The target is an SCP2 domain-containing protein from a Gammaproteobacteria bacterium.

Target sequence, numbered from its first residue: MDGKQVNKMADQRQAGTSYQLAQEIFVQGLAGDPANREFMGRHNRTIQFEIEGEPPFIVEVRDGRVAMREGVLADPDLGVKANPDVFRQVFRGLMSPGEAWMDDKWWVGGAFSDYVGTSWMMRLIKAGIRSRMQQIW

Starting nanobody, also numbered straight along the chain: QVQLQESGGGLVEAGGSLRLSCLGSGLVSSLIMMGWFRQAPGKEREFVASINRYVDITNYADSVKGRFTISRDNAKNTVYLQMSSLKPEDTAVYYCAGKEFNQERVWGQGTQVTVSS

In silico complex, binder last:
């Protein structure tokens, strides 16, 4: 393993992974704030995240609860593909999910990626960011 | 380094309105959010309202929801708190605050708001 590969892995661990940032937003932020439960409960969906150069992971929203795991689903309801920098900017509240989508900075798709499903997912992400920002004051 | 300066405090009758301003100087772009806290005599400093500097996300304490509005003008490095329907219990020193990721909060010096009955 050359020094470039070792440094990339160390940088990811030091800066945190996209999985860890997603856990912070979906689990600690979104699911950790009771104000989000009604909105979370409007749909039961799986979301496949594929972030360049990182292990893929799944976020499942079901009955107002969130679960996450690494892996790939054969038939996820929704999918997001991004590079790590775009993902970080969105999940740190530096760029809205809608802006990233409108500017083609990340891909959103899947069987339920119509207007309703995509809008729900993006509001879910924003709600998680909102709740987490309130927690870290 | 970021410095915050509040203005707009004063004496107002119950039911009245005031607008607070918070001017940031220095590396204001490093802040992810700005907001307002308040401290009445003998009480702990409590959260009032906050706004993200990049995305349209705001938060309000329940006690001010519907009466106070936070807004921002990034070109002027300024955050505003429009206070309406003021009550004597809103009397406090109001502090502007700023927050970076993984950093301590930055505080202004405070501005007194006094609501007379």

Everything said here about structures, contacts and better or worse binding is computed from predicted models; none of it has been measured.

The first variant is R105A, in the nanobody's CDR3 loop, and it ranks better than the starting design. In the starting model, the binder's Arg105 lies against the target's Trp137, and Ala105 still touches that tryptophan with far less side chain. Nearby, the binder's Lys99 gains a hydrogen bond to the backbone of the target's Ile136, and the binder's Phe101 now reaches the target's Glu24. A likely reason is size: a short side chain may fit beside the tryptophan more easily than a long one. R105A becomes the parent.

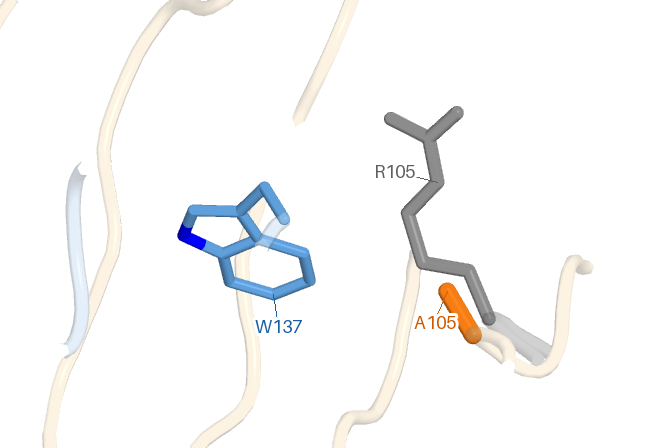
Close-up of R105A beside the target's Trp137, with the old side chain in gray, the new one in orange and the target in blue. Here and below, any dashes link polar atoms that lie close in one sampled model; a bond that most other predictions lack is treated as absent in the text.

I57Q, in CDR2, is predicted to be strongly harmful. In the parent, the binder's Ile57 rests against the target's Ile129 and Arg130. With Gln57 the model no longer settles on a placement it can trust, so there are no new contacts to compare. The swap trades a greasy side chain for a polar one of roughly similar size, and losing that water-avoiding surface next to the target's Ile129 probably costs more than the amide can repay. The parent stays R105A.

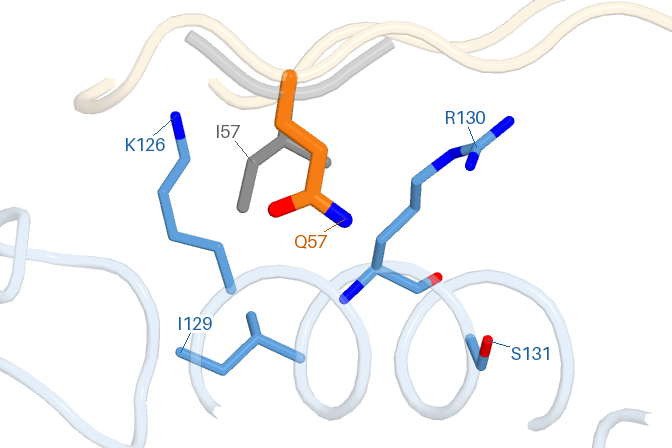
I57Q laid onto the parent's pose, near the target's Lys126, Ile129, Arg130 and Ser131.

Y54F, also in CDR2, comes out level with the parent in the prediction. The binder's Tyr54 touches the target's Leu94, and Phe54 does the same. The only chemical difference is the tyrosine's hydroxyl, which has no hydrogen bond to the target in the parent model, so removing it plausibly gives up little. The swap is not carried forward.

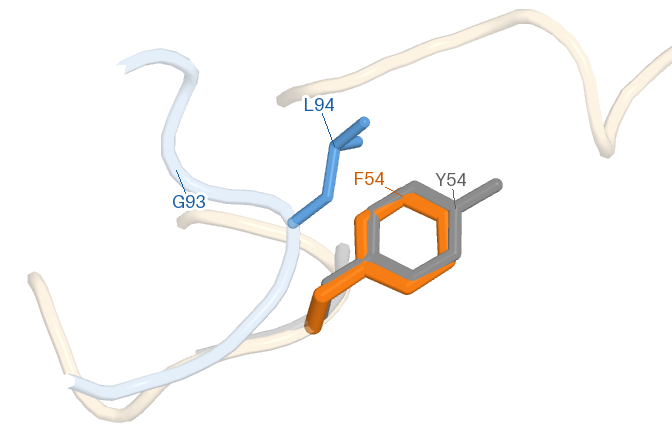
Close-up of Y54F near the target's Gly93 and Leu94.

A105M returns to the CDR3 position changed in the parent, and it ranks far worse. Met105 still touches the target's Trp137, as Ala105 did, but the whole predicted pose shifts. Elsewhere, the binder's Asn59 loses its hydrogen bond to the target's Gln134, Lys99 loses its packing against Ile136, and Phe101 no longer meets Glu24. Methionine is greasy enough for a tryptophan neighbor, so bulk is the likelier problem. The parent keeps its alanine.

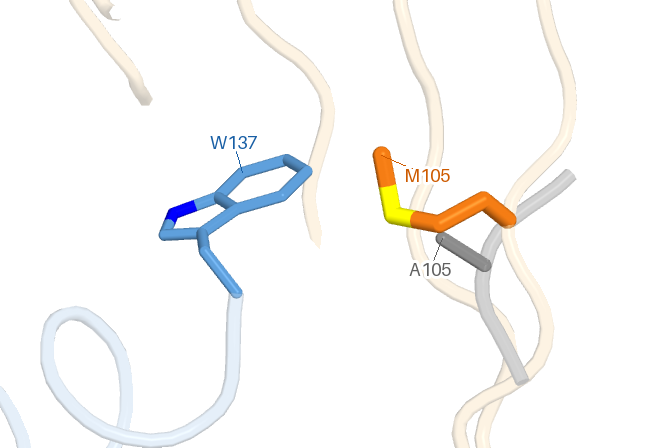
Close-up of A105M beside the target's Trp137.

I32F, in CDR1, makes the modelled interaction much weaker. The parent's Ile32 sits against the target's Met133. Both isoleucine and phenylalanine are hydrophobic, yet the variant yields no placement the model stands behind, which leaves its contacts unknown. The larger, flat aromatic ring may simply not fit where the branched isoleucine does. The parent is unchanged.

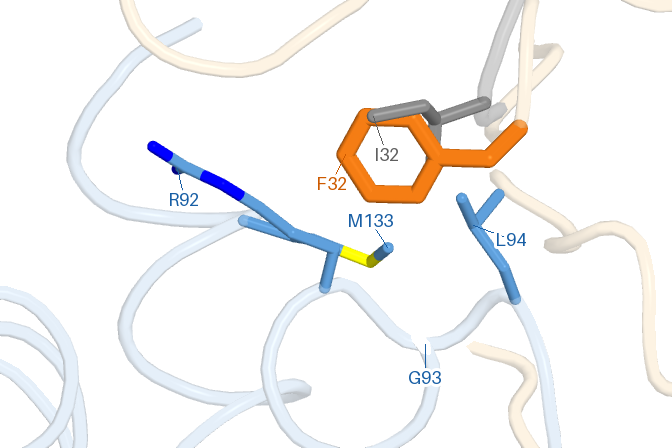
Close-up of I32F near the target's Arg92, Gly93, Leu94 and Met133.

Y54K goes back to the CDR2 position facing the target's Leu94, and it too is predicted to be harmless, about even with the parent. Lys54 keeps the contact with Leu94, probably through the greasy stretch of its chain. Around it, the binder's Met33 gains a contact with the target's Ile136, while Asn59 loses its hydrogen bond to Gln134. An aromatic ring does not seem essential here. The parent carries on with Tyr54.

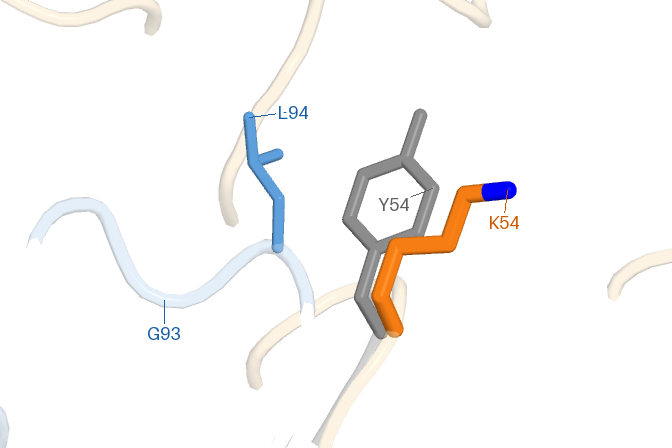
Close-up of Y54K near the target's Gly93 and Leu94.

I57F puts an aromatic ring at the CDR2 position that lies against the target's Ile129 and Arg130, and it underperforms the parent by a wide margin in silico. As with glutamine, the model offers no dependable pose. Phenylalanine is hydrophobic, so polarity cannot be the complaint this time; its greater size is the more plausible one. Together, the two swaps suggest a site that wants a side chain both greasy and compact. Ile57 stays.

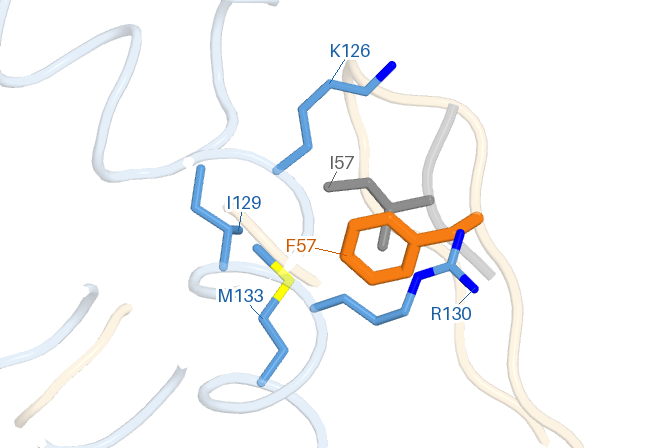
Close-up of I57F near the target's Lys126, Ile129, Arg130 and Met133.

I32V/V55S changes CDR1 and CDR2 at once, and the pair ranks far worse. Val32 touches the target's Leu94 where Ile32 had touched Met133. Ser55 holds no lasting contact, whereas Val55 had lain against the target's Gly93, Met95 and Ser96. Some contacts appear elsewhere: the binder's Asn52 meets Met133, Arg53 meets Leu94 and Ile57 meets Lys126, while Phe101 loses Glu24. Both swaps remove hydrophobic surface, which may explain the drop, but the pair cannot say which one matters more. Neither is kept.

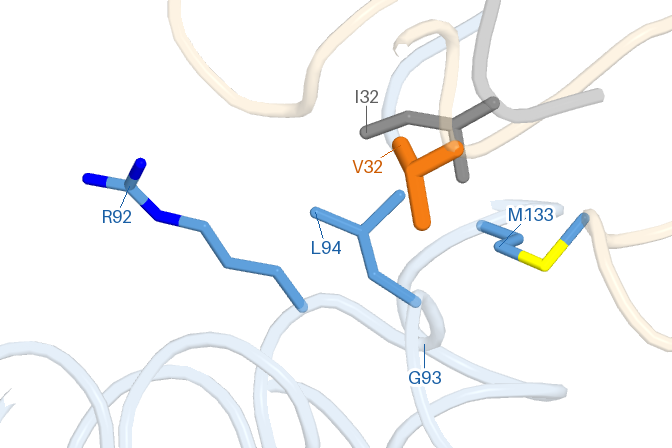
Close-up of I32V, from the I32V/V55S variant, near the target's Arg92, Gly93, Leu94 and Met133.

M33L, in CDR1, is neither helpful nor harmful in the prediction. The parent's Met33 lies against the target's Met133 and Trp137; Leu33 keeps both and adds Ile136. The binder's Asn52 also gains Met133, though Phe101 loses Glu24. Leucine and methionine are both flexible, hydrophobic and similar in size, so an even result is unsurprising. The parent keeps Met33.

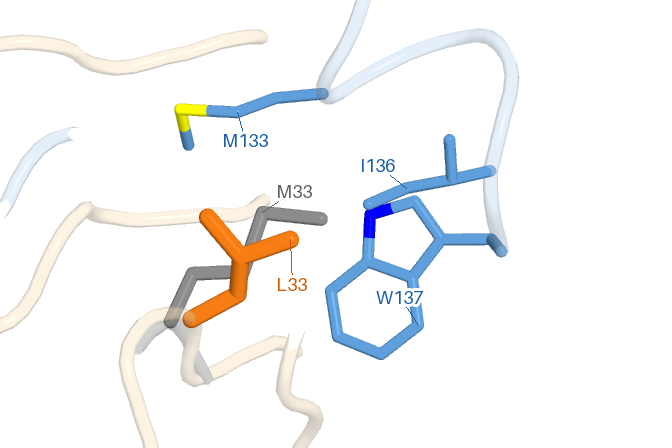
Close-up of M33L near the target's Met133, Ile136 and Trp137.

N59S, at the edge of CDR2, comes out behind the parent. Asn59 hydrogen-bonds to the target's Arg130 and Gln134 and rests against both. Ser59 keeps only a hydrogen bond to Gln134. Other contacts go as well: the binder's Ile32 with Met133, Lys99 with the backbone of Ile136, and Phe101 with Glu24. Serine is polar but shorter, so it probably cannot cover both target residues as asparagine does. The swap is dropped.

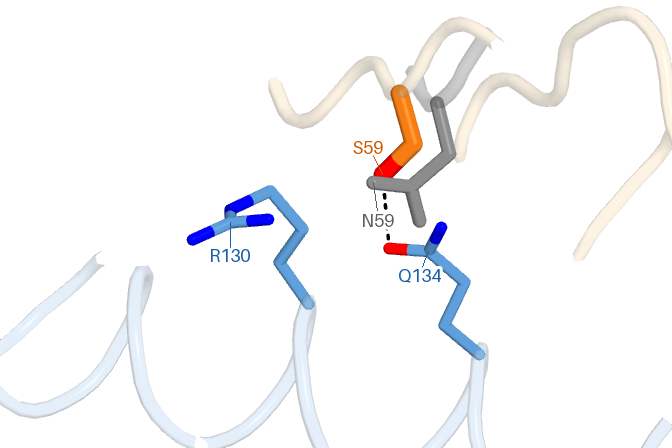
Close-up of N59S near the target's Arg130 and Gln134.

F101Y, in CDR3, outperforms the parent in silico. Phe101 lies among the target's Glu24, Arg92, Met133 and Ile136. Tyr101 holds on to Glu24, Arg92 and Ile136, gives up the contact with Met133, and adds a hydrogen bond to Glu24. The natural inference is that tyrosine keeps the aromatic ring while its hydroxyl gives the charged glutamate a polar partner. The parent now carries R105A and F101Y.

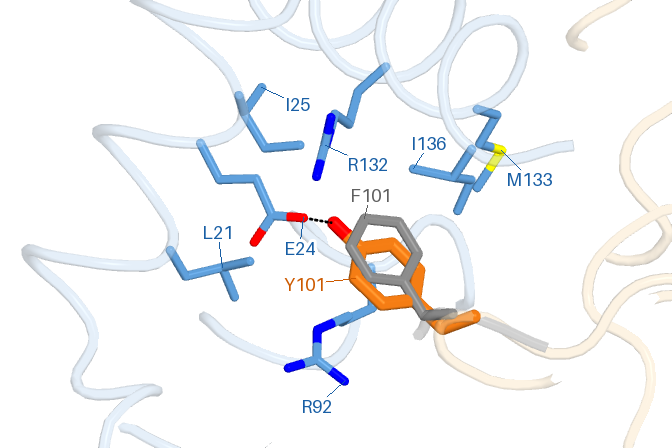
Close-up of F101Y near the target's Leu21, Glu24, Ile25, Arg92, Arg132, Met133 and Ile136.

V55F, in CDR2, is predicted to be strongly harmful. Val55 touches the target's Gly93, Met95 and Ser96, a stretch of loop. With Phe55 in its place, no reliable arrangement emerges from the model. Since the swap increases hydrophobic surface rather than removing it, the ring's bulk against this loop is the probable trouble. The parent keeps valine.

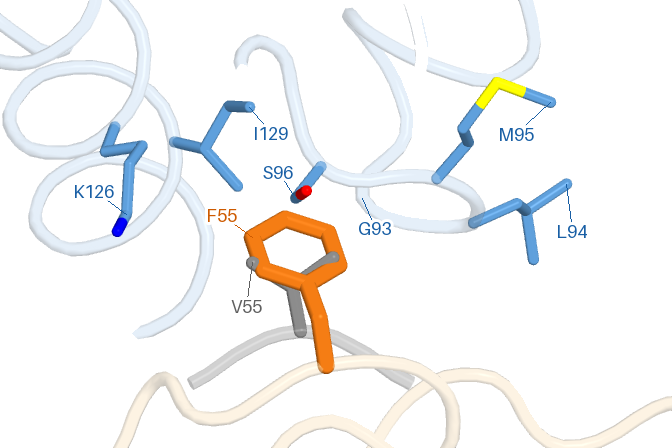
Close-up of V55F near the target's Gly93, Leu94, Met95, Ser96, Lys126 and Ile129.

N59D/Y101I changes CDR2 and CDR3 together, and the modelled interaction gets much weaker. In the parent, Asn59 hydrogen-bonds to the target's Arg130, both backbone and side chain, and Tyr101 hydrogen-bonds to Glu24 while lying against Arg92 and Ile136. The variant has no pose worth reading, so the fate of these contacts is unclear. Isoleucine certainly cannot supply the tyrosine's hydrogen bond, but the blame cannot be divided between the two swaps. Both are left behind.

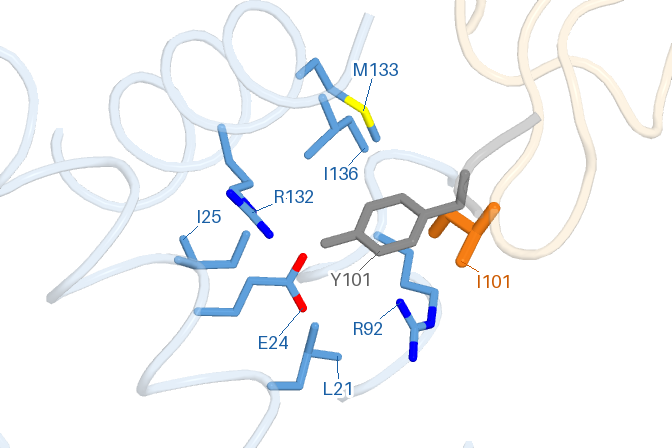
Close-up of Y101I, from the N59D/Y101I variant, near the target's Leu21, Glu24, Ile25, Arg92, Arg132, Met133 and Ile136.

N52L, in CDR2, ranks about the same as the parent. Asn52 hydrogen-bonds to the backbone of the target's Gly93. Leu52 cannot do that, but it lies against Gly93 and Met133, and the binder's Tyr101 picks up Met133 too. It looks like an even trade, with one polar contact exchanged for greasy ones. On its own, the swap is not carried forward.

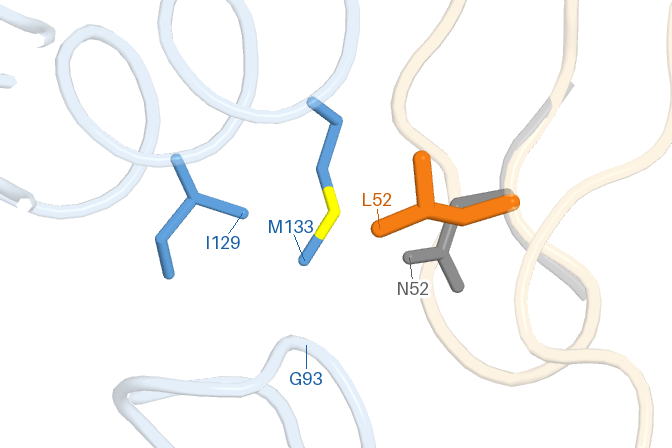
Close-up of N52L near the target's Gly93, Ile129 and Met133.

N52L/Q103D pairs that same CDR2 swap with one in CDR3, and it ranks better than the parent. Leu52 again replaces the hydrogen bond to the target's Gly93 with contacts to Gly93 and Met133, and Tyr101 again gains Met133. Position 103 has no steady contact with the target as either glutamine or aspartate. Because N52L alone came out even, the aspartate seems to contribute, at least alongside Leu52, but the contacts do not show how. Both swaps join R105A and F101Y in the new parent.

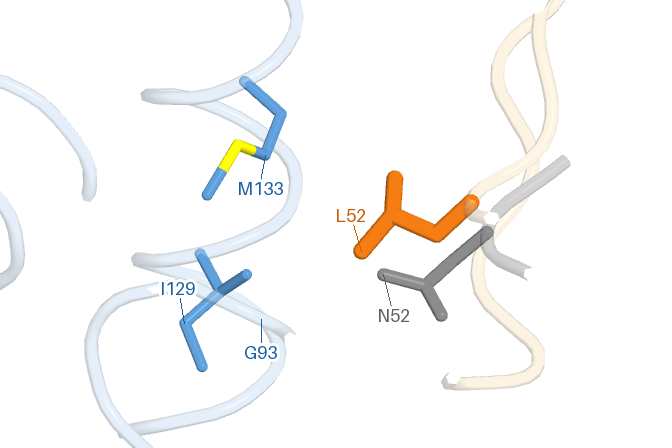
Close-up of N52L, from the N52L/Q103D variant, near the target's Gly93, Ile129 and Met133.

G35H, in CDR1, falls far behind the parent in the prediction. Gly35 only grazes the target's Trp137, while His35 lies fully against it. That gain comes with losses: the binder's Ser50 no longer touches Trp137, and Tyr101 gives up both its hydrogen bond to Glu24 and its contact with Met133. Glycine has no side chain, so a histidine ring probably crowds a tight spot. The glycine remains.

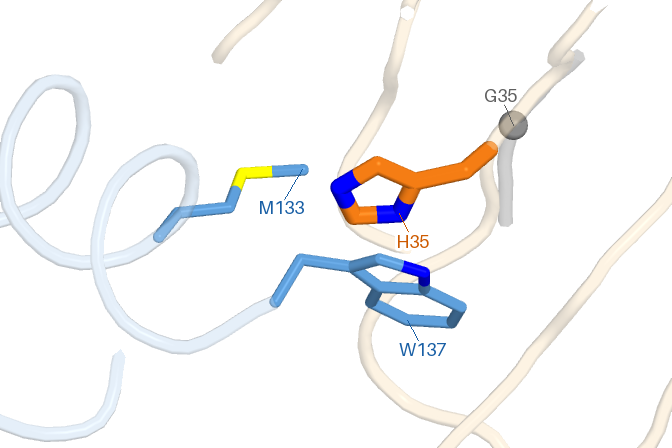
Close-up of G35H near the target's Met133 and Trp137.

M33F, also in CDR1, ranks far worse. Phe33 touches the same three target residues as Met33, namely Met133, Ile136 and Trp137. The losses are at its neighbors, where the binder's Tyr101 drops Met133 and Ala105 drops Trp137. Leucine was tolerated here in an earlier parent, so the rigid aromatic ring, rather than any lack of greasy surface, may be what disturbs the fit. Met33 stays.

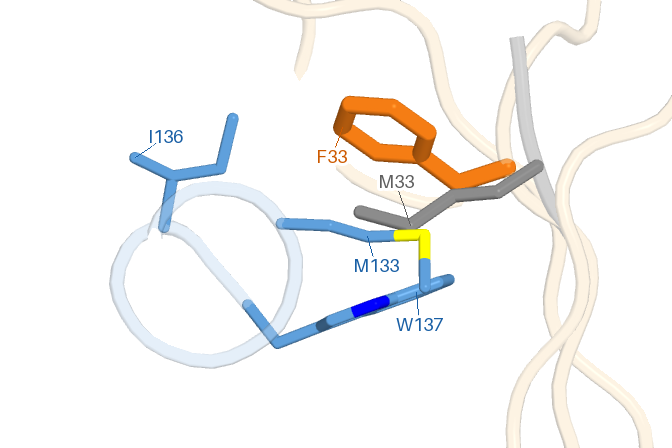
Close-up of M33F near the target's Met133, Ile136 and Trp137.

G35D/N59S combines a CDR1 swap with a CDR2 one, and is predicted to be strongly harmful. Gly35 sits at the edge of the target's Trp137; Asn59 hydrogen-bonds to the backbone of Arg130 and rests against Arg130 and Gln134. No trustworthy pose comes back for the variant. N59S alone ranked worse in an earlier parent, though by less, so a side chain at position 35 may add to the harm, but this pair does not prove it. The parent stands.

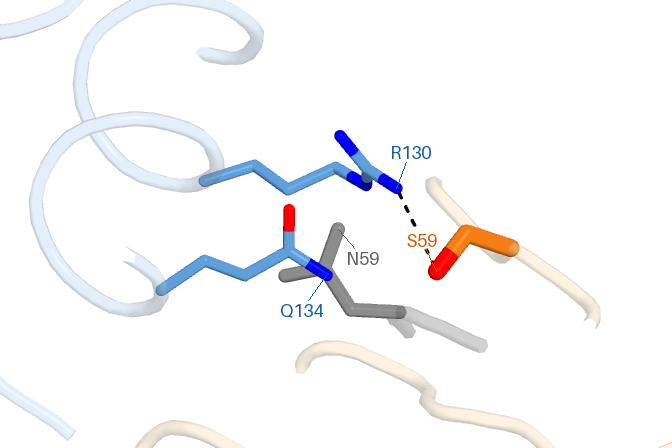
Close-up of N59S, from the G35D/N59S variant, near the target's Arg130 and Gln134.

The overall best is therefore the design carrying R105A, F101Y, N52L and Q103D, which ranks far better than the starting nanobody in the prediction. In its model, Tyr101 hydrogen-bonds to both Glu24 and Arg92 of the target.

Best design: QVQLQESGGGLVEAGGSLRLSCLGSGLVSSLIMMGWFRQAPGKEREFVASILRYVDITNYADSVKGRFTISRDNAKNTVYLQMSSLKPEDTAVYYCAGKEYNDEAVWGQGTQVTVSS

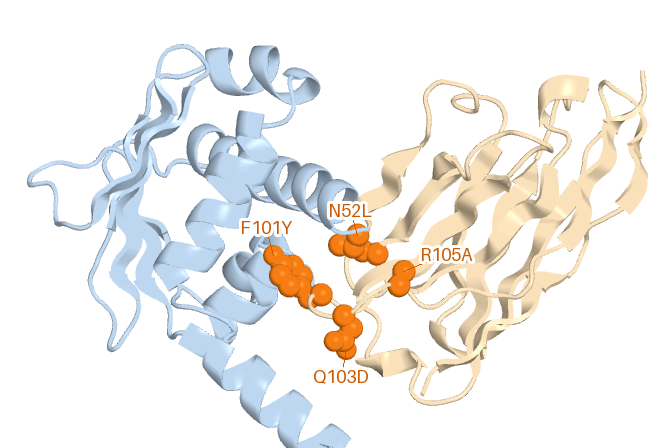
The whole complex, with the target in pale blue, the binder in pale orange and the side chains that differ from the start as orange spheres.

What this target wants, as far as the predictions go, is a closely fitted greasy surface with a few well-placed polar contacts. Against the target's Leu94 and Met133, they favor isoleucine at binder position 32, and phenylalanine there does badly. Position 33, facing Met133, Ile136 and Trp137, accepts methionine or leucine but not phenylalanine. Position 57 favors isoleucine against Ile129 and Arg130, with both a polar and a larger aromatic replacement doing badly. Valine suits position 55 along the Gly93 to Ser96 loop; phenylalanine fails there, and serine failed only as part of a pair.

Around Trp137, small is favored: alanine at 105 beats both arginine and methionine, and glycine at 35 looks best left alone, since histidine does badly and aspartate was tried only in a losing pair. For polar contacts, asparagine at 59 serves Arg130 and Gln134 better than serine, and tyrosine at 101 adds a hydrogen bond to Glu24 that phenylalanine cannot. Position 54 is forgiving, taking tyrosine, phenylalanine or lysine against Leu94. Position 52 accepts asparagine or leucine about equally, with leucine ahead only when aspartate sits at 103, for reasons the contacts leave open. Above all, the predictions warn against adding bulk where the fit is already close, even when the new side chain is hydrophobic.